The target was a dynein light chain from a flowering plant (Mesangiospermae). Its binding site centred on the end of a helix and the loop after it, where acidic side chains lay beside hydrophobic ones. The binder was an antibody Fv, numbered here sequentially along each chain.

Target sequence: MLEGKAVVRESDMPMEMQSRVMELAYQALDLHEVSDCQSIARYIKQKFDEAYGTSWHCVVGKDFGCCISHLCGTFIFFHVEIMEFLIFKDGKDLNETKEEAIGVMQKNP

Starting Fv: VH: QVQLVQSGAEVKKPGASVKVSCKAFGYTFIDYAIHWVRQAPGQGLEWVGWIALYFGITRYAQKFQGRVTMTRDTSISTAYMELSRLRSDDTAVYYCARSPRFINPGMDSWGQGTMVTVSS VL: DIQMTQSPSSVSASVGDRVTIACQASQYISDNLNWYQQRPGKAPQLLIYKASTLQSGVPSRFSGSGSGTDFTLTINSLQPEDFATYYCQQDKKKIATFGGGTKLEIK

Here is the predicted structure of the unmutated complex.
Amino acid sequence: MLEGKAVVRESDMPMEMQSRVMELAYQALDLHEVSDCQSIARYIKQKFDEAYGTSWHCVVGKDFGCCISHLCGTFIFFHVEIMEFLIFKDGKDLNETKEEAIGVMQKNP
Amino acid sequence: QVQLVQSGAEVKKPGASVKVSCKAFGYTFIDYAIHWVRQAPGQGLEWVGWIALYFGITRYAQKFQGRVTMTRDTSISTAYMELSRLRSDDTAVYYCARSPRFINPGMDSWGQGTMVTVSS
Amino acid sequence: DIQMTQSPSSVSASVGDRVTIACQASQYISDNLNWYQQRPGKAPQLLIYKASTLQSGVPSRFSGSGSGTDFTLTINSLQPEDFATYYCQQDKKKIATFGGGTKLEIK
Repeated sequence: MLEGKAVVRESDMPMEMQSRVMELAYQALDLHEVSDCQSIARYIKQKFDEAYGTSWHCVVGKDFGCCISHLCGTFIFFHVEIMEFLIFKDGKDLNETKEEAIGVMQKNP
Repeated sequence: QVQLVQSGAEVKKPGASVKVSCKAFGYTFIDYAIHWVRQAPGQGLEWVGWIALYFGITRYAQKFQGRVTMTRDTSISTAYMELSRLRSDDTAVYYCARSPRFINPGMDSWGQGTMVTVSS
Repeated sequence: DIQMTQSPSSVSASVGDRVTIACQASQYISDNLNWYQQRPGKAPQLLIYKASTLQSGVPSRFSGSGSGTDFTLTINSLQPEDFATYYCQQDKKKIATFGGGTKLEIK
């Protein structure tokens, strides 16, 4: 049963970060009516932006599919009862030229 | 066998504070929220606020903001309501009542009530 | 805050009668409405939640209807134990507000 337990469907987040987002989901569910998915999502996004830098995205709902591009280590998809939660940071915050240049220099010492 | 047992009657002077306790039996305490509802003599029910027991997140009716504090001790399955700067119109029976944490099915179990009398 | 208005404030009726009690919200609350019964000297007891769902153990002579802002509690074939005060209560957005109550008295 629920009793405040999240079940992870898929994630590449570090375990500490996973624990943090699940706790925020519980807090949001305590603060907002269950049907108010927008307020729940806003709460989680704002807290993650504060803790881990800007440009996080949060989707909350009862039944949805998703296919997204995300920055490595920033993705979690989990549920609490019938509520589904998707949190991620997309890769468009990074300069592809900068990442490519850094990678080439570091790999050919 | 769900049961909420409240602390005994209190008599207070204006300006004092009162702290009422509500001990839960027969269910998993942290899976619920506790509401506090008062009823002045001969009057209707008035919601004071609630506390979600796992994290201690609270909401208070606007009328009580700044004068009420709701807390809990999960180790003894007990919720508390403290009301400060008491006035004679705070004289009432104060009830605790539980509701499920996330679902919205109303207050399904109530304590016996605690009479708080505020008089000079 | 959402205000809840109950009518009538009191009603006299006989055993076997059918009684309806109205409750109106100042704002749209969907079906987030509960009904309570309070006998003299006792704590309130939940009768109906989500506007129309009977709480376990509540007799089928009680029924609730309505959605949005207008709600009704109906008691069919009143019994002696039904003479009490009845309250509606909204709980939209984790804030609760009670109606003023309706006292049901024996005629």

At the outset, CDR-H2 and CDR-H3 covered the target helix from Tyr26 to Leu31, while CDR-L3 reached target Glu33. All structures and binding effects below were computed, not measured. Each step applied its swaps to the best design so far, called the reference.

## Step 1: VL Asn32 and Lys92

The swaps were VL Asn32 to Tyr in CDR-L1 and VL Lys92 to Phe in CDR-L3. Asn32 had no stable target contact, while Lys92 formed a salt bridge with target Glu33. When both were introduced, predicted binding improved, and this became the reference.

Tyr32 grazed target Val34, Lys62 and Ile82, and Phe92 brushed target Glu33 and Ser35. VL Lys94 gained a backbone hydrogen bond to Glu33, and both it and VH Ile57 settled against target Asp30. The aromatic rings may have helped by reseating the Fv, since their own contacts were light.

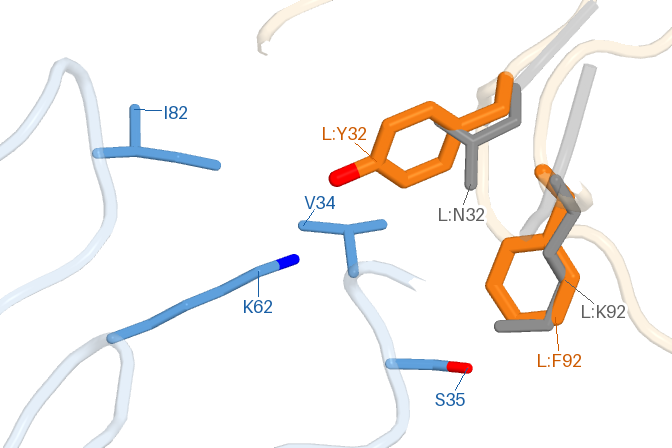
VL Lys92 to Phe and Asn32 to Tyr, with the old binder overlaid on the new pose, old side chains gray, new ones orange, and target Val34, Ser35, Lys62 and Ile82 blue. Each close-up shows one of several predicted models, with close polar atoms joined by dashes; the text follows the consensus of the predictions, so the two can differ.

## Step 2: VH Arg59 and Arg101

VH Arg59 to Tyr in CDR-H2 came with VH Arg101 to Ile in CDR-H3. Arg59 had hydrogen-bonded to the backbone of target Leu31, and Arg101 had formed a salt bridge with target Asp30. Applied to the reference, the pair strongly disfavored modelled binding.

No reliable pose emerged. Isoleucine cannot pair with a carboxylate, so the lost bridge was a plausible cause, though neither swap was tested alone.

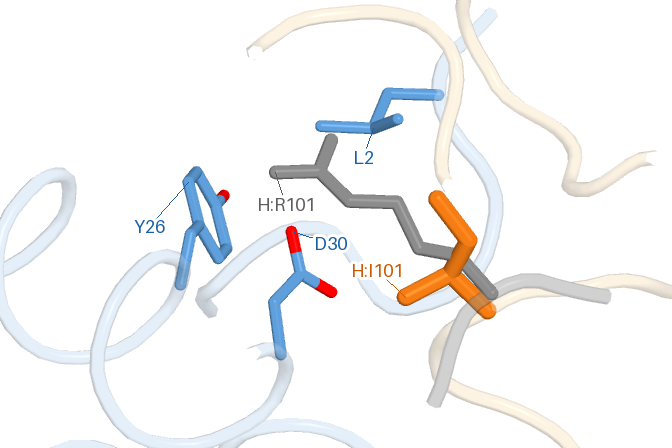
VH Arg101 to Ile, overlaid on the earlier pose, with target Leu2, Tyr26 and Asp30.

## Step 3: VH Tyr32 and Ala52

This step combined VH Tyr32 to Ser in CDR-H1 with VH Ala52 to Asn in CDR-H2. Tyr32 had no lasting contact, and Ala52 rested against target Asp30. According to the model, the swaps likely diminished binding greatly.

The Fv could not be placed with confidence. Asparagine may have crowded Asp30 where a methyl group had fitted, or removing the tyrosine ring may have unsettled the VH loops.

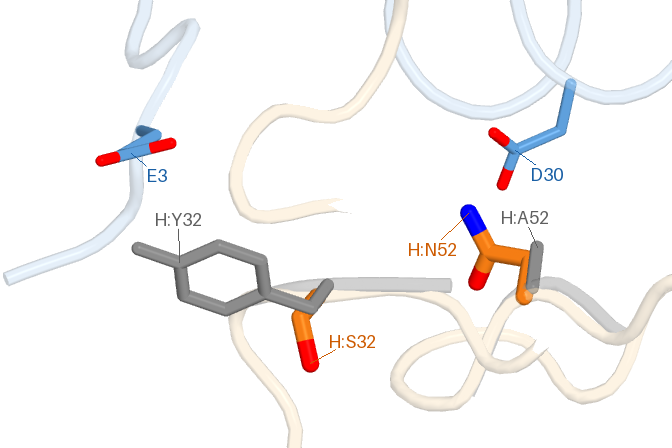
VH Ala52 to Asn and Tyr32 to Ser, overlaid on the earlier pose, with target Glu3 and Asp30.

## Step 4: VH Ile103 and VL Tyr32

VH Ile103 to Val in CDR-H3 accompanied VL Tyr32 to Asp. Ile103 had lain against target Glu81 and Ile82, while Tyr32 skimmed target Val34, Lys62 and Ile82. The prediction flagged a possible no-op for affinity, and the reference was kept.

Val103 retained only Glu81, and Asp32 made no stable contact. A shorter hydrophobic side chain apparently sufficed, and the tyrosine seemed dispensable at this stage.

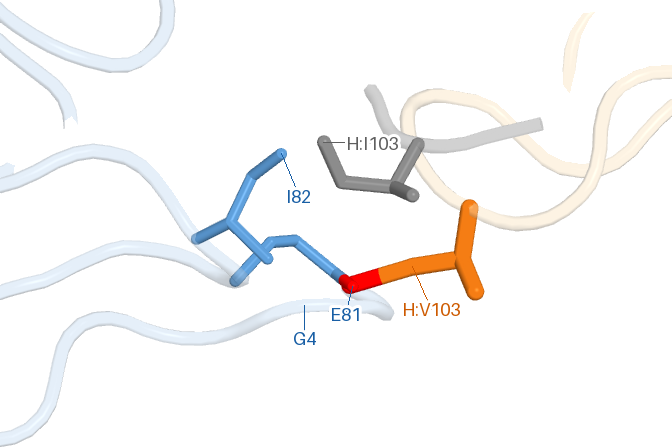
VH Ile103 to Val, with target Gly4, Glu81 and Ile82.

## Step 5: VH Trp50 and Arg59

Both swaps lay in CDR-H2: VH Trp50 to Lys and VH Arg59 to Asn. Trp50 had just reached target Asp30, and Arg59 had bonded to the backbone of target Leu31. Predicted affinity was essentially unaltered, and neither was adopted.

Neither new residue held a target contact, although VH Ile103 picked up target Val34. The Arg59 hydrogen bond thus looked expendable, pointing to Arg101 as the likelier source of the loss in step 2.

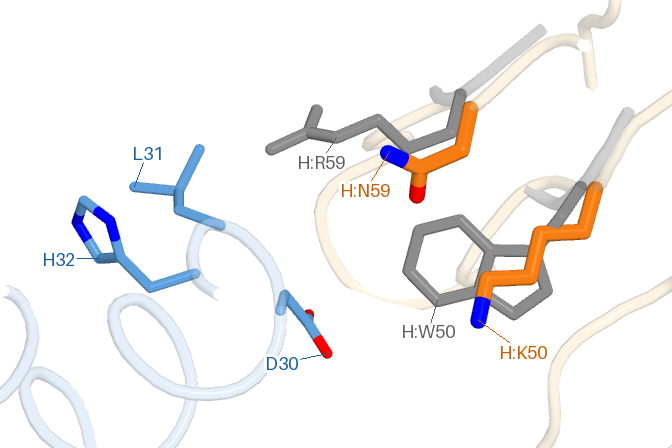
VH Arg59 to Asn and Trp50 to Lys, with target Asp30, Leu31 and His32.

## Step 6: VH Ala52 and VL Tyr32

VH Ala52 to Ile was paired with the reversion VL Tyr32 to Asn. Ala52 had sat against target Asp30, and Tyr32 had lightly touched target Val34, Lys62 and Ile82. When these entered the reference, computed binding declined steeply.

Ile52 still met Asp30, but VH Ile57 lost it. Asn32 grazed target Glu33, which left VL Lys94 for VL Phe92 and the backbone of VL Lys93. Since losing the tyrosine had been tolerated in step 4, branched bulk at VH 52 was the stronger suspect.

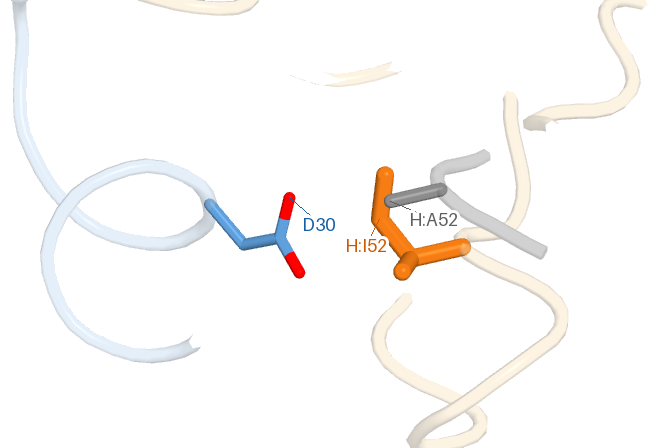
VH Ala52 to Ile, with target Asp30.

## Step 7: VH Phe102 and VL Tyr32

The swaps were VH Phe102 to Leu in CDR-H3 and VL Tyr32 to Lys. Phe102 had nestled against target Tyr26, Leu29 and Val80, while Tyr32 brushed target Val34, Lys62 and Ile82. Together they heavily disfavored predicted binding.

The model found no dependable pose. Leucine probably covered the hydrophobic patch less well than a flat ring, and a lysine near Lys62 may have added repulsion.

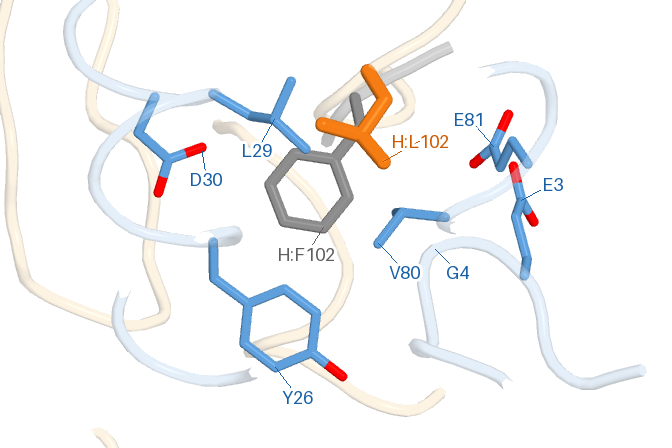
VH Phe102 to Leu, with target residues including Tyr26, Leu29 and Val80.

## Step 8: VH Tyr32 and Phe55

VH Tyr32 to Phe came with VH Phe55 to Met in CDR-H2. Tyr32 had no stable contact, whereas Phe55 spanned target Glu23, Tyr26 and Gln27. By the model's account, the pair likely diminished binding.

Phe32 stayed off the target, and Met55 kept only Gln27. A new salt bridge from VH Asp31 to target Lys5 and contact between VH Tyr54 and target Glu23 did not compensate. The ring at VH 55 probably suited this helix face better than a narrow, flexible chain.

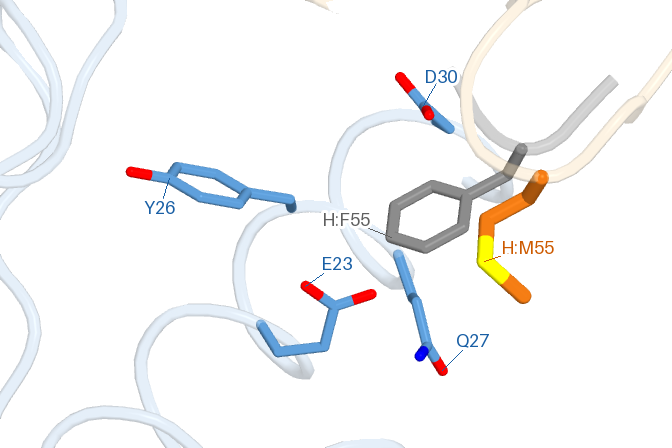
VH Phe55 to Met, with target Glu23, Tyr26, Gln27 and Asp30.

## Step 9: VH Thr28 and Ile57

This step made VH Thr28 to Met in CDR-H1 and VH Ile57 to Lys in CDR-H2. Thr28 had no persistent contact, and Ile57 leaned on target Asp30 and Leu31. The prediction flagged a possible large affinity loss.

The complex had no trustworthy pose. Lysine may have sacrificed hydrophobic packing against Leu31 that the nearby acid could not repay, although a role for Met28 was not excluded.

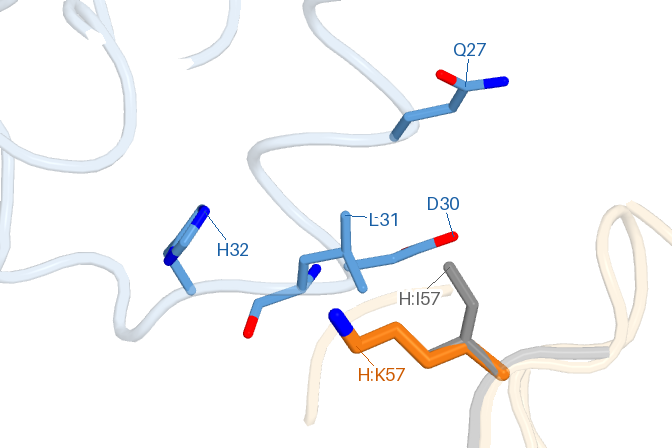
VH Ile57 to Lys, overlaid on the earlier pose, with target Gln27, Asp30, Leu31 and His32.

## Step 10: VH Ile103 and VL Phe92

VH Ile103 to Thr joined the reversion VL Phe92 to Lys. Ile103 had contacted target Glu81 and Ile82, and Phe92 had grazed target Glu33 and Ser35. Modelled affinity was compromised.

Thr103 hydrogen-bonded to Glu81, and Lys92 brushed Glu33 and Ser35 without recovering its salt bridge. Similarly sized valine had been tolerated at VH 103, so threonine's polarity, the lost VL ring, or both may have been responsible.

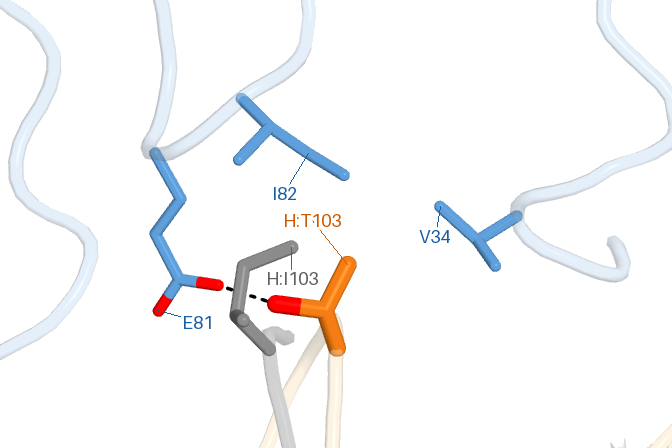
VH Ile103 to Thr, with target Val34, Glu81 and Ile82.

## Step 11: VH Pro105 and VL Ala96

The swaps were VH Pro105 to Lys in CDR-H3 and VL Ala96 to Arg in CDR-L3. Neither old residue had a stable target contact. With both introduced, predicted binding improved, giving a new reference.

Lys105 formed a salt bridge with target Glu3. VH Ile103 also reached Glu3, and VH Phe102 added target Asp30, while Arg96 held no contact in this model. Extra positive charge plausibly suited the acidic surface, though the two contributions were not separated.

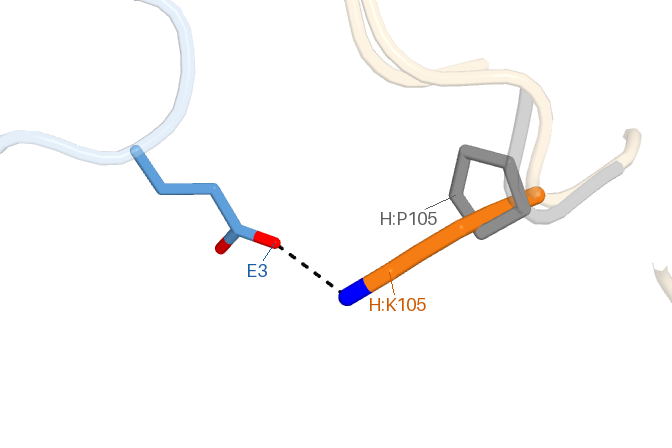
VH Pro105 to Lys, with target Glu3.

## Step 12: VH Phe102 and VL Lys94

VH Phe102 to Ile accompanied VL Lys94 to Leu in CDR-L3. Phe102 had touched target Gly4, Tyr26, Leu29, Asp30 and Val80. Lys94 had hydrogen-bonded to the backbone of target Leu29, lain against Asp30 and bonded through its own backbone to target Glu33. Applied to the reference, the swaps sharply disfavored computed binding.

The pose moved. Ile102 kept only Leu29 and Val80, and VH Phe55 also lost Tyr26. Leu94 met target His32 and retained Glu33, but lacked the bond to Leu29. As in step 7, an aliphatic chain seemed a poor substitute for the ring, and the missing lysine amine may have compounded the loss.

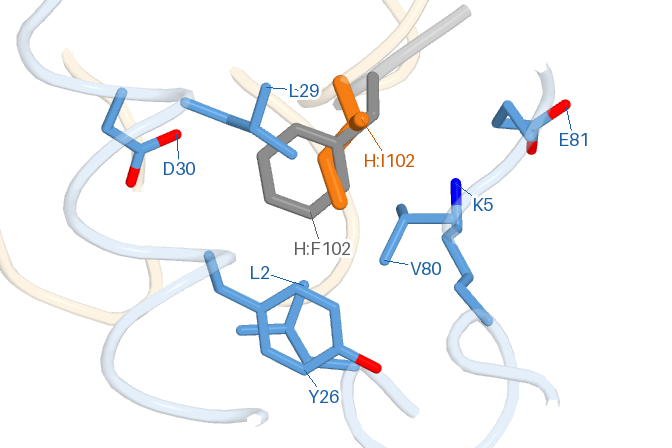
VH Phe102 to Ile, with target residues including Tyr26, Leu29, Asp30 and Val80.

## Step 13: VL Lys93 and Ile95

CDR-L3 received VL Lys93 to Arg and VL Ile95 to Pro. Lys93 had rested on target Glu33, and Ile95 had no lasting contact. The model indicated that the pair likely enhanced binding, and it became the reference.

Arg93 only skimmed Glu33 and Pro95 held no contact, but the Fv repositioned. VL Tyr32 gained a hydrogen bond to target Lys62, VL Phe92 settled on target Ser35, and VH Tyr54 met target Leu2, while CDR-H3 shed some packing. Proline may have stiffened CDR-L3 in a useful shape, as the swapped residues' own contacts did not explain the gain.

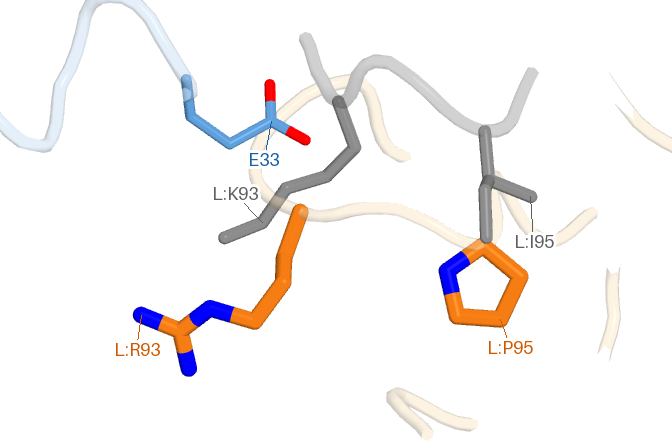
VL Lys93 to Arg and Ile95 to Pro, with target Glu33.

## Step 14: VH Arg101 and VL Tyr32

VH Arg101 to Lys came with VL Tyr32 to Leu. Arg101 had bridged to target Asp30 and touched target Leu2, while Tyr32 lay against target Val34 and bonded to target Lys62. The model flagged a possible large drop in affinity.

Lys101 kept the salt bridge but lost Leu2, and Leu32 merely grazed target Ser35. VH Ile103 lost target Glu81, and VL Phe92 lost Ser35. Charge alone may not have replaced arginine's broad guanidinium group, or the tyrosine may have mattered more in this pose than in step 4.

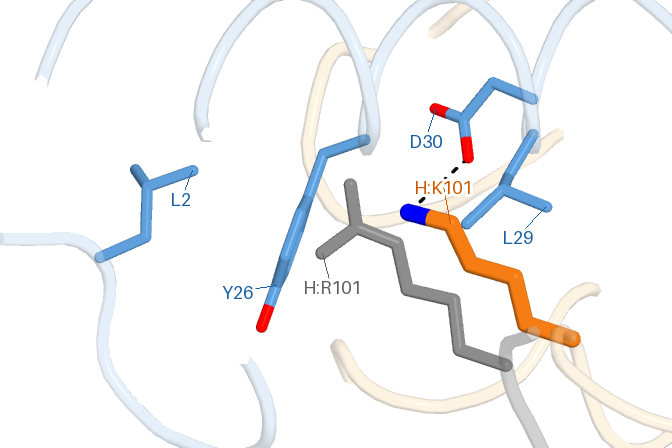
VH Arg101 to Lys, with target Leu2, Tyr26, Leu29 and Asp30.

## Step 15: VH Ala52 and VL Ser30

The swaps were VH Ala52 to Ser and, in CDR-L1, VL Ser30 to Asp. Ala52 had abutted target Asp30, and Ser30 had no stable contact. Predicted affinity was about unchanged, so the reference stood.

Ser52 kept that packing and added a hydrogen bond to target Asp30, while the new VL aspartate stayed off the target. Set beside asparagine and isoleucine, serine suggested that small size mattered more than polarity at VH 52.

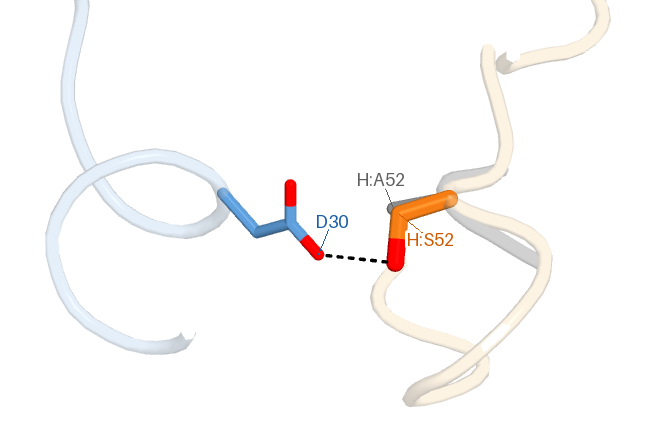
VH Ala52 to Ser, with target Asp30.

## The resulting design

The best design was the reference from step 13, predicted to bind far better than the start. It carried VH Pro105 to Lys, together with VL Asn32 to Tyr, Lys92 to Phe, Lys93 to Arg, Ile95 to Pro and Ala96 to Arg.

Final Fv: VH: QVQLVQSGAEVKKPGASVKVSCKAFGYTFIDYAIHWVRQAPGQGLEWVGWIALYFGITRYAQKFQGRVTMTRDTSISTAYMELSRLRSDDTAVYYCARSPRFINKGMDSWGQGTMVTVSS VL: DIQMTQSPSSVSASVGDRVTIACQASQYISDYLNWYQQRPGKAPQLLIYKASTLQSGVPSRFSGSGSGTDFTLTINSLQPEDFATYYCQQDFRKPRTFGGGTKLEIK

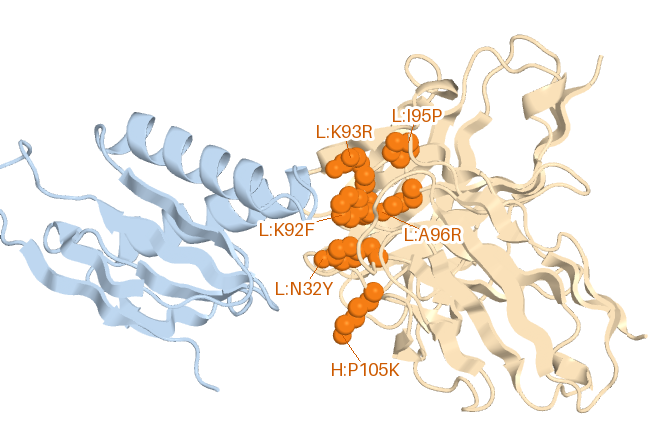
The final complex, with the target pale blue, the binder pale orange and side chains that differ from the start as orange spheres.

## What the predictions favored

Because swaps came in pairs, these preferences were inferred. VH appeared to carry the core: aromatic Phe102 on target Tyr26, Leu29 and Val80, aromatic Phe55 along the helix, Arg101 paired with target Asp30, and hydrophobic Ile57 on target Leu31. The predictions favored alanine or serine at VH 52 and isoleucine or valine at VH 103.

Around that core they favored aromatic VL Tyr32 and Phe92, the VL Arg93 and Pro95 pair, and positive charge facing the target's acids. In the final model, VL Lys94 and Arg96 both formed salt bridges with target Glu33, although the bridge from VH Lys105 was no longer evident. They disfavored designs with bulk at VH 52, lysine at VH 57, a replacement for VH Arg101, or a non-aromatic side chain at VH 55 or 102.